Scientist: The target is the putative cation transport regulator ChaB: MPYKNNSELPETVKENLPEHGQDIYREAFNSAWEEYKEPSERKGNASREETAHKVAWSAVKKKYEKDSKGNWVEKE

The starting antibody Fv, numbered sequentially along each chain, is: VH: QVQLVQSGAEVKKPGASVKVSCKASGYIFILGIIHWVRQAPGQGLEWMGYIHLLEDEIKYNEKFRGKATMTSDTSASTAYMELSSLRSDDTAVYYCARSGLFPLKLNYWGQGTTVTVSS VL: DIVMTQSPSTLSASVGDRVTITCKASQDIDNRLAWYQQKPGKAPKLLISDASNLQSGVPSRFSGSGSGTEFTLTISSLQPDDFATYFCQQYLSDSVTFGQGTKLEIK

The two are predicted to dock like this:
Amino acid sequence: MPYKNNSELPETVKENLPEHGQDIYREAFNSAWEEYKEPSERKGNASREETAHKVAWSAVKKKYEKDSKGNWVEKE
Amino acid sequence: QVQLVQSGAEVKKPGASVKVSCKASGYIFILGIIHWVRQAPGQGLEWMGYIHLLEDEIKYNEKFRGKATMTSDTSASTAYMELSSLRSDDTAVYYCARSGLFPLKLNYWGQGTTVTVSS
Amino acid sequence: DIVMTQSPSTLSASVGDRVTITCKASQDIDNRLAWYQQKPGKAPKLLISDASNLQSGVPSRFSGSGSGTEFTLTISSLQPDDFATYFCQQYLSDSVTFGQGTKLEIK
Repeated sequence: MPYKNNSELPETVKENLPEHGQDIYREAFNSAWEEYKEPSERKGNASREETAHKVAWSAVKKKYEKDSKGNWVEKE
Repeated sequence: QVQLVQSGAEVKKPGASVKVSCKASGYIFILGIIHWVRQAPGQGLEWMGYIHLLEDEIKYNEKFRGKATMTSDTSASTAYMELSSLRSDDTAVYYCARSGLFPLKLNYWGQGTTVTVSS
Repeated sequence: DIVMTQSPSTLSASVGDRVTITCKASQDIDNRLAWYQQKPGKAPKLLISDASNLQSGVPSRFSGSGSGTEFTLTISSLQPDDFATYFCQQYLSDSVTFGQGTKLEIK
């Protein structure tokens, strides 16, 4: 289901990403939730929620990466 | 509203290059795939390839491998296609089009860019 | 590549006619087929996806059917606005292919 604000994001997302990364996650999740509501629009047997979470994390990883200390930091 | 706006018409001489732009708006740019489609005068549609921005994947139709180069500027929400070593039979309208990440149906199209190659 | 073959190449018809355009795939593509309409000087417009799913804003006189290797686009009562070129497209594979097109002309 779509997230209205960052406080509604999964705890793992809120605990691991800075605010801008959370913004990216939420926007990508909500976009994918809407676009992939039908099973025929999704890859394989993935649920709507699984698809939206996968897309959201992929979007975050375009901009962010884990450093050697395990912190999520913006890519150069 | 999803919109794809392409750069203007180009007139080129044989041997030159041209770079066509496609600026996207109304959706999150990396969450769609940008396709390029050619239409020579009086002819049908030819798929040239796509750029999958989320996965950093570019796939070319083999016919256009080495002729076309697809790139993007994510910060400008813009995709590009460069045609090299232009010949008169490269004269065509070039469209960009957007699909979702799956399936690859082309639900939004740019207005087209006419490239004319003449000596 | 999956070859898409349309027939006929040109179709002459009158306002009010029922017309049918056929698209054949060189292999089974399930229902992964789209139909596009293109008017002169304009970009193609998606009409139908998944062989039979009418896109929003497309008149109900348009319909699609078929699965596997053979597909049809039907216009139940041809209107003046429907004179255009129609293309089918498969999207089963990551290498998209179009049919060669069917030009629908006024008789």

Colleague: All structures and binding effects here are predicted by a model, and none is an experimental measurement.

Scientist: The first mutant has L to F at position 101 of VH, in CDR-H3. The leucine rests against target V55, and its backbone hydrogen-bonds to target Y36. What happens?

Colleague: It is a far poorer predicted binder, so the starting design remains the parent. No reliable binding pose emerges. The rigid ring may not fit the space that leucine occupies.

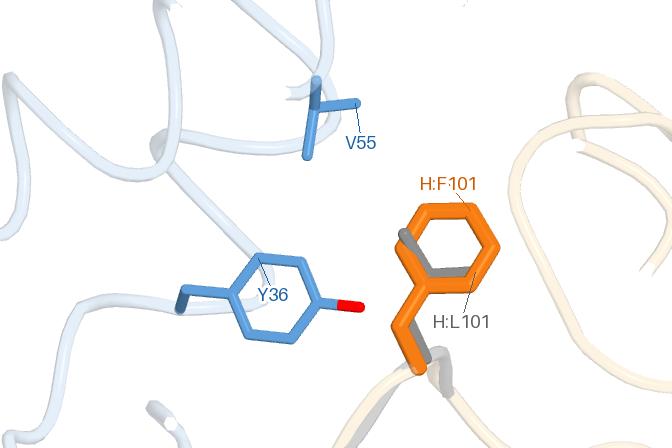
L to F at VH position 101 beside target Y36 and V55, with the old side chain gray, the new one orange and target residues blue. The close-ups each come from a single predicted structure, whose polar contacts are dashed; only those that persist from model to model count as bonds in the text.

Scientist: Next door, VH F102 lies against target K43. What about F to M at position 102?

Colleague: That is predicted to be severely damaging and is dropped. The antibody cannot be placed with confidence, which suggests that flexible methionine is no substitute for a broad, flat ring.

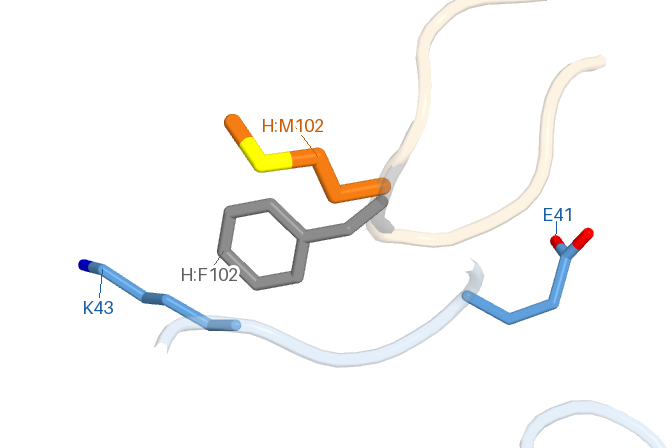
F to M at VH position 102, overlaid on the parent's pose, with target E41 and K43.

Scientist: Now a pair: K to R at position 105 of VH, and Q to R at position 55 of VL. The CDR-H3 lysine forms a salt bridge with target E41, while the CDR-L2 glutamine has no stable contact.

Colleague: This mutant is a better predicted binder and becomes the parent. VH R105 keeps the bridge, VL R55 makes no lasting contact, and VL D50 no longer sits close to the like-charged target E41. Reduced repulsion may help, but neither substitution can be credited alone.

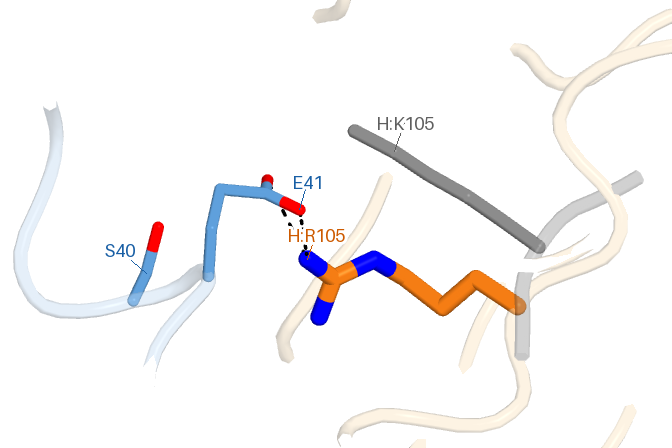
K to R at VH position 105, with target S40 and E41.

Scientist: VH L104, in CDR-H3, has no consistent contact with the target. How does L to Y at position 104 fare?

Colleague: It is predicted to be damaging, and leucine stays. Tyrosine makes no stable contact either, but others shift. Despite gains such as VH L101 against target Y36, VH F102 loses target Y36 and T51, and VH L54 loses target K62. The larger residue may distort the loop.

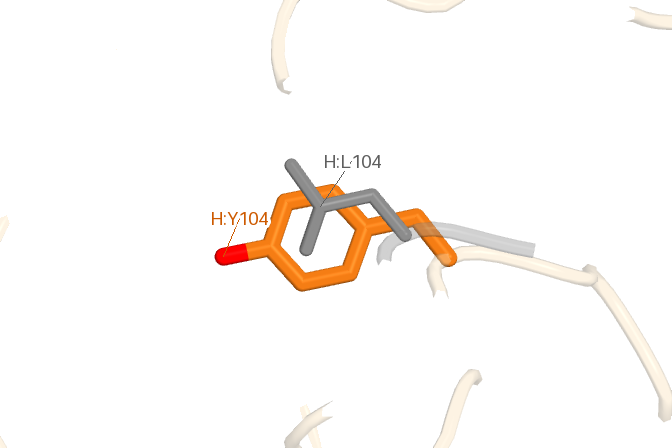
L to Y at VH position 104, with no target residue near enough to show.

Scientist: And Y to D at position 91 of VL? That CDR-L3 tyrosine also lacks a regular partner on the target.

Colleague: The substitution is predicted to be advantageous and is carried forward. The aspartate does not engage the target, but VL R55 now forms a salt bridge with target E41. The benefit is probably indirect, perhaps through repositioning of nearby loops.

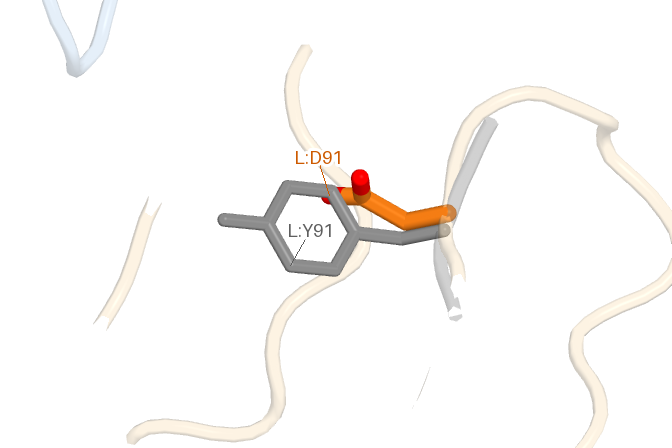
Y to D at VL position 91, with no target residue near enough to show.

Scientist: In VH, take D to N at position 56 with R to G at position 98. D56 in CDR-H2 forms a salt bridge with target K62, and R98 in CDR-H3 forms one with target E35.

Colleague: The result is a much poorer predicted binder, so the parent stands. There is no dependable pose. Removing both charge pairs is a plausible cause, though their shares cannot be separated.

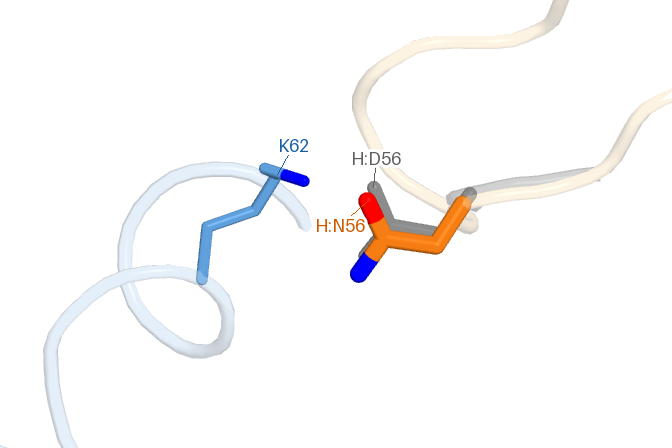
D to N at VH position 56, overlaid on the parent's pose, with target K62.

Scientist: What about D to E at position 56 with F to T at position 102, both in VH? D56 pairs with target K62, and F102 by now nestles among target Y36, R42, K43, T51 and V55.

Colleague: Together they are predicted to be highly damaging, and neither is kept. No convincing complex forms. Threonine probably cannot fill the ring's space, but the longer glutamate could also misplace its charge.

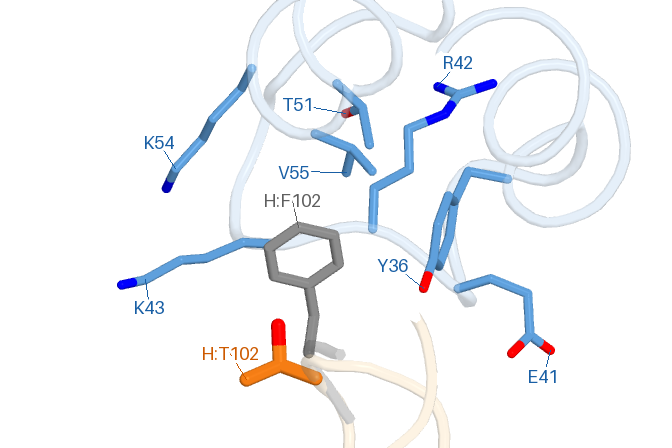
F to T at VH position 102, overlaid on the parent's pose, with target residues including Y36, R42, K43, T51 and V55.

Scientist: Suppose we make the reversion R to K at position 105 of VH. The arginine bridges to target E41 and hydrogen-bonds to the backbone of target S40.

Colleague: That gives a far poorer predicted binder, so arginine remains. Lysine holds neither contact, and VH F102 loses target R42. In this parent, the loop seems to depend on arginine's ability to bond to several partners at once.

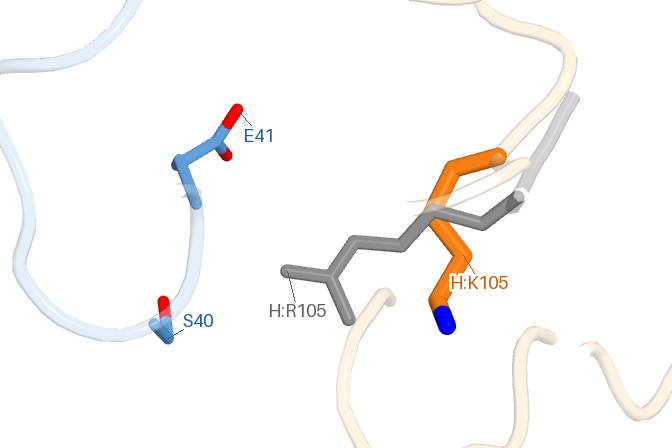
R to K at VH position 105, with target S40 and E41.

Scientist: VH P103, in the same loop, leans on target E41. What does P to R at position 103 do?

Colleague: It yields a better predicted binder, which becomes the parent. The arginine still lies against target E41 and adds hydrogen bonds to the backbone of target S40 and R42, although VH I30 loses target K62. Its long side chain, rich in hydrogen-bond donors, likely suits the carbonyls exposed where the target's helix gives way to a loop.

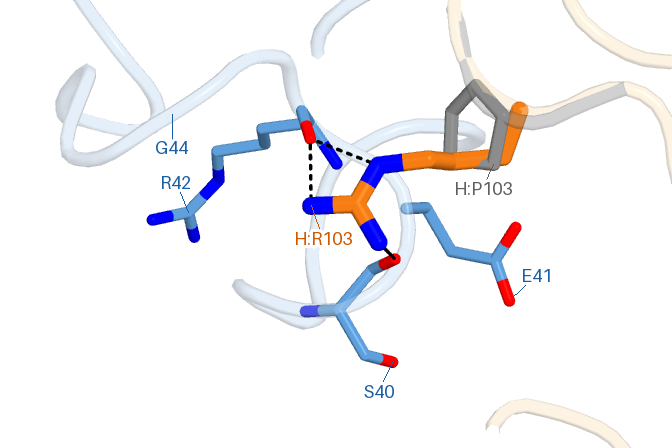
P to R at VH position 103, with target S40, E41, R42 and G44.

Scientist: Next, VH takes D to Q at position 56 and R to Y at position 98. The old residues pair with target K62 and E35, respectively.

Colleague: This combination is predicted to be very damaging and is discarded. It gives no trustworthy pose. Polar but neutral side chains apparently cannot replace the charge at one or both sites.

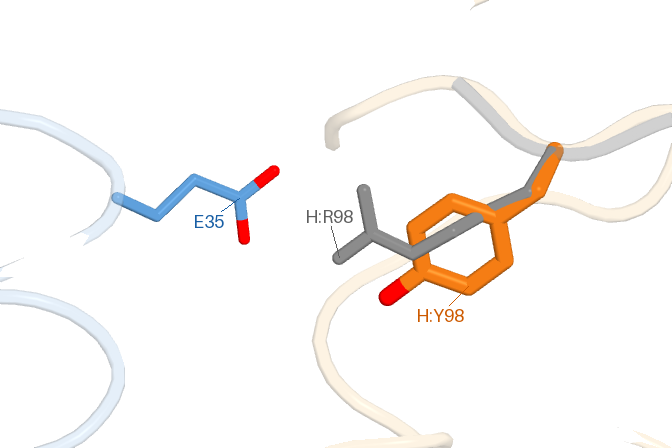
R to Y at VH position 98, overlaid on the parent's pose, with target E35.

Scientist: VL N53, in CDR-L2, only grazes target S40. How about N to S at position 53?

Colleague: It is predicted to be tolerated, with no gain, and the parent is unchanged. Serine has no stable contact. Elsewhere VH R103 settles against target S40 and VH L54 loses target K62. The asparagine's light touch probably contributes little.

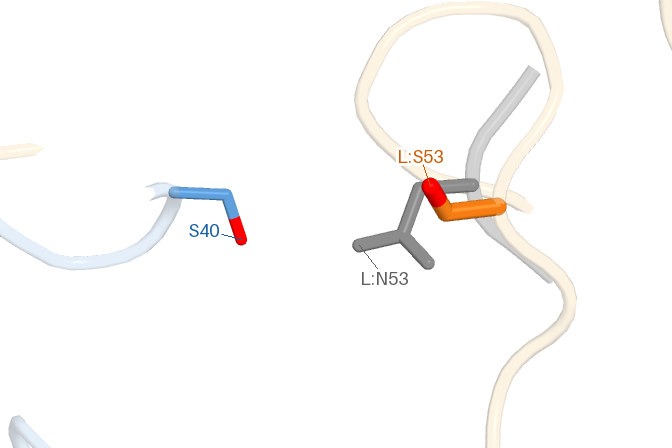
N to S at VL position 53, with target S40.

Scientist: And L to G at position 54 of VH? This CDR-H2 leucine covers target S58, A59 and K62.

Colleague: The mutant is a poorer predicted binder and is set aside. Glycine only brushes target K62, though VH I30 regains contact with that residue. The likely cost is the loss of nonpolar bulk against the helix.

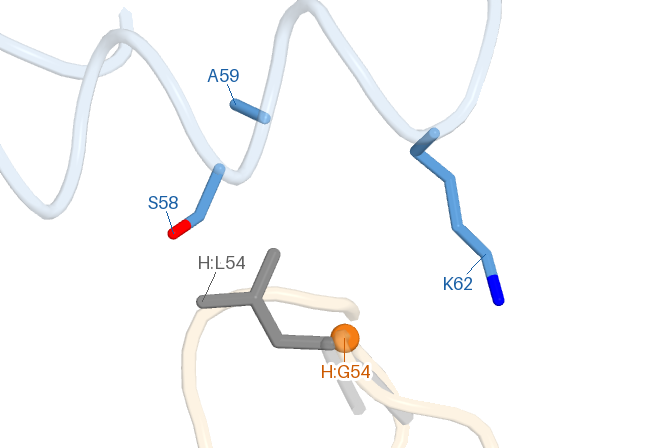
L to G at VH position 54, with target S58, A59 and K62.

Scientist: Another VH pair is I to M at position 28 and R to P at position 98. I28, in CDR-H1, touches target E27, and R98 bridges to target E35.

Colleague: They are predicted to be strongly damaging, so the parent stays. Methionine reaches target E27 and S31, but proline has no partner. VH L54, F102 and R103 also lose their packing against target K62, V55 and E41, respectively. A lost bridge and a constrained CDR-H3 backbone could explain this, though neither substitution is tested alone.

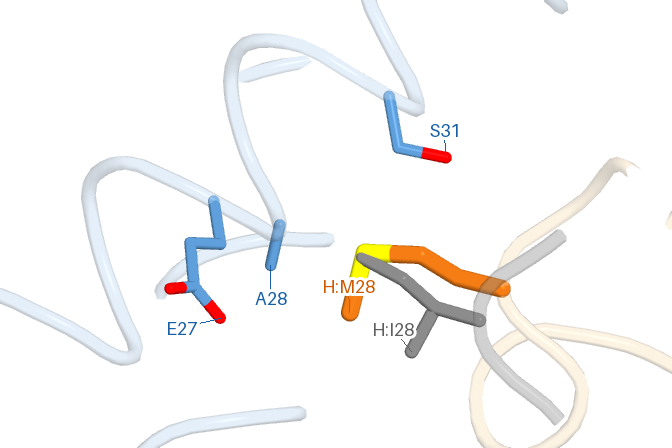
I to M at VH position 28, with target E27, A28 and S31.

Scientist: Back in VL, where N53 skims target S40, what about N to L at position 53?

Colleague: It is neither a better nor a poorer predicted binder, and is not adopted. Leucine skims target S40 just as lightly. Along with serine, it suggests that this peripheral site has little chemical preference.

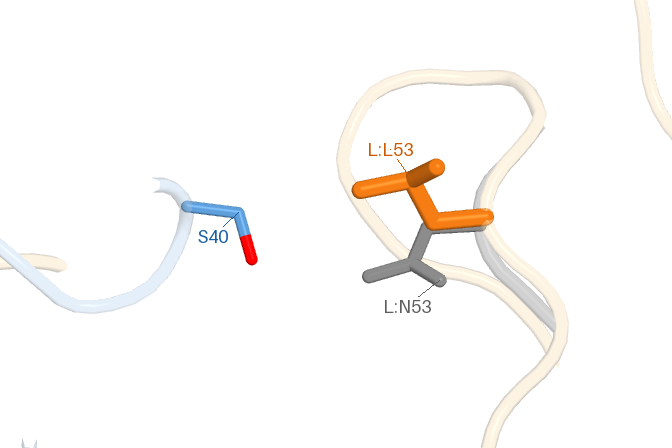
N to L at VL position 53, with target S40.

Scientist: VH L53, in CDR-H2, hydrogen-bonds through its backbone to target K62. What follows from L to N at position 53?

Colleague: The substitution is predicted to be tolerated, without displacing the parent. Asparagine keeps the same bond, presumably because it needs no side-chain atoms.

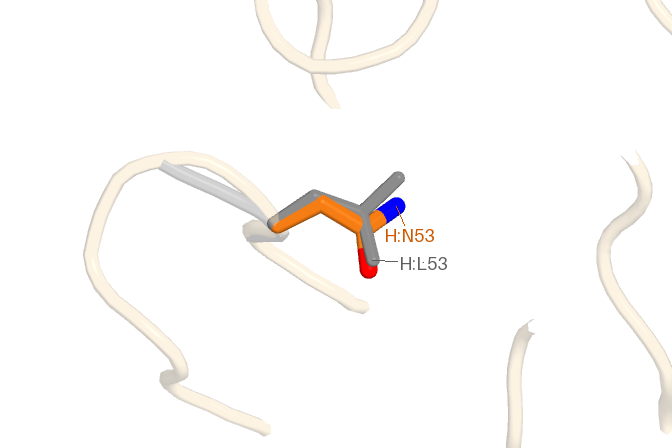
L to N at VH position 53, with no target residue near enough to show.

Scientist: Then L to D at position 53 of VH, putting a negative charge on the residue that bonds to target K62?

Colleague: This is an equally good predicted binder, and leucine is retained. The backbone bond persists, no new salt bridge appears, and VH L54 loses its contact with target K62. The side chain at VH position 53 seems to matter little.

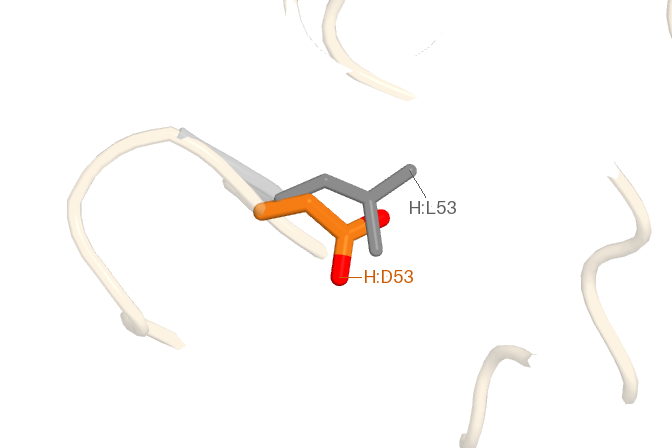
L to D at VH position 53, with no target residue near enough to show.

Scientist: What does R to K at position 105 of VH do in the present parent? The arginine still engages target E41 and the backbone of target S40.

Colleague: Here it is predicted to be tolerated, with no advantage, so arginine stays. Lysine now holds both contacts, and VH R103 gains packing against target S40. This parent differs from the one in the earlier reversion only by VH R103, which may anchor the loop well enough for lysine to serve.

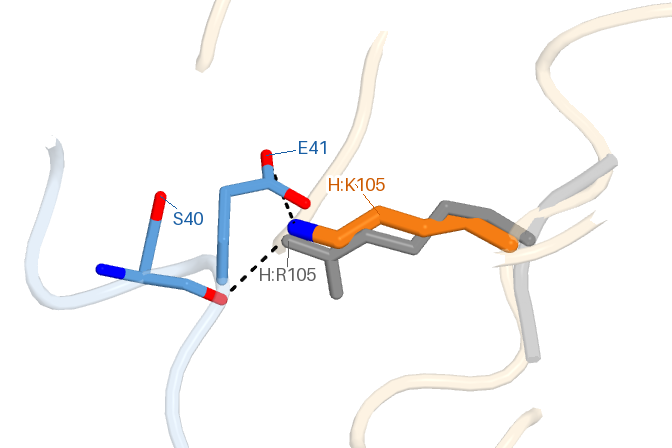
R to K at VH position 105, with target S40 and E41.

Scientist: VH L31, in CDR-H1, sits against target A28 and V55. How does L to R at position 31 turn out?

Colleague: It makes a much poorer predicted binder and is not kept. Arginine forms a salt bridge with target E27 and still touches target A28, but leaves target V55. VH I28 loses target E27, while VH I30, E55 and F102 gain contacts with target K62, S58 and K54, respectively. These gains probably cannot offset placing a charge on a nonpolar patch.

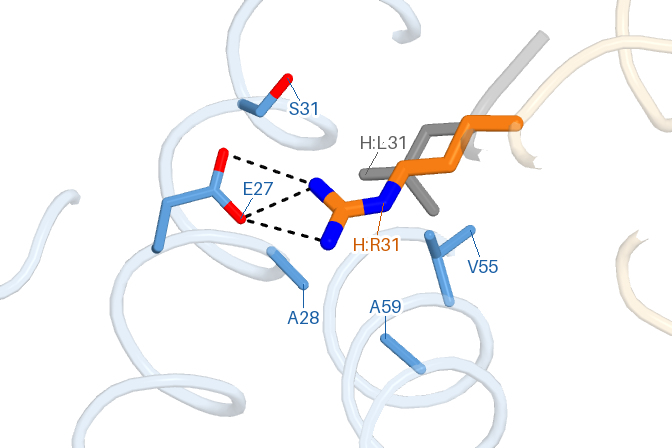
L to R at VH position 31, with target E27, A28, S31, V55 and A59.

Scientist: Which design comes out best overall?

Colleague: The current parent, a far better predicted binder than the start, with a confidently modelled interface. VH carries P to R at position 103 and K to R at position 105, and VL carries Q to R at position 55 and Y to D at position 91.

Its sequence is: VH: QVQLVQSGAEVKKPGASVKVSCKASGYIFILGIIHWVRQAPGQGLEWMGYIHLLEDEIKYNEKFRGKATMTSDTSASTAYMELSSLRSDDTAVYYCARSGLFRLRLNYWGQGTTVTVSS VL: DIVMTQSPSTLSASVGDRVTITCKASQDIDNRLAWYQQKPGKAPKLLISDASNLRSGVPSRFSGSGSGTEFTLTISSLQPDDFATYFCQQDLSDSVTFGQGTKLEIK

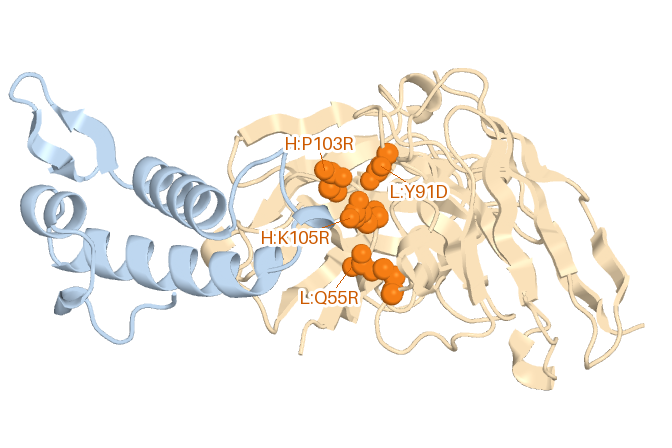
The final complex, with the target pale blue, the binder pale orange and side chains that differ from the start as orange spheres.

Scientist: So what does this target want from a binder?

Colleague: The predictions favor positive, hydrogen-bonding side chains around target S40, E41 and R42. Arginines at VH 103, VH 105 and VL 55 supply them, with lysine an equal option at VH 105 once VH R103 is present. VL D91 seems to help indirectly.

On the target's helices, they favor well-fitted nonpolar residues: leucines at VH 31, 54 and 101 and the ring of VH F102, with VH I28 and I30 alongside. They also favor keeping VH D56 paired with target K62 and VH R98 with target E35, although that evidence comes only from double substitutions.

Position 53 in either chain accepts varied side chains. The changes to avoid are a positive charge at VH 31, aromatic bulk at VH 101 or 104, and loss of the VH 54 side chain or the VH 102 ring.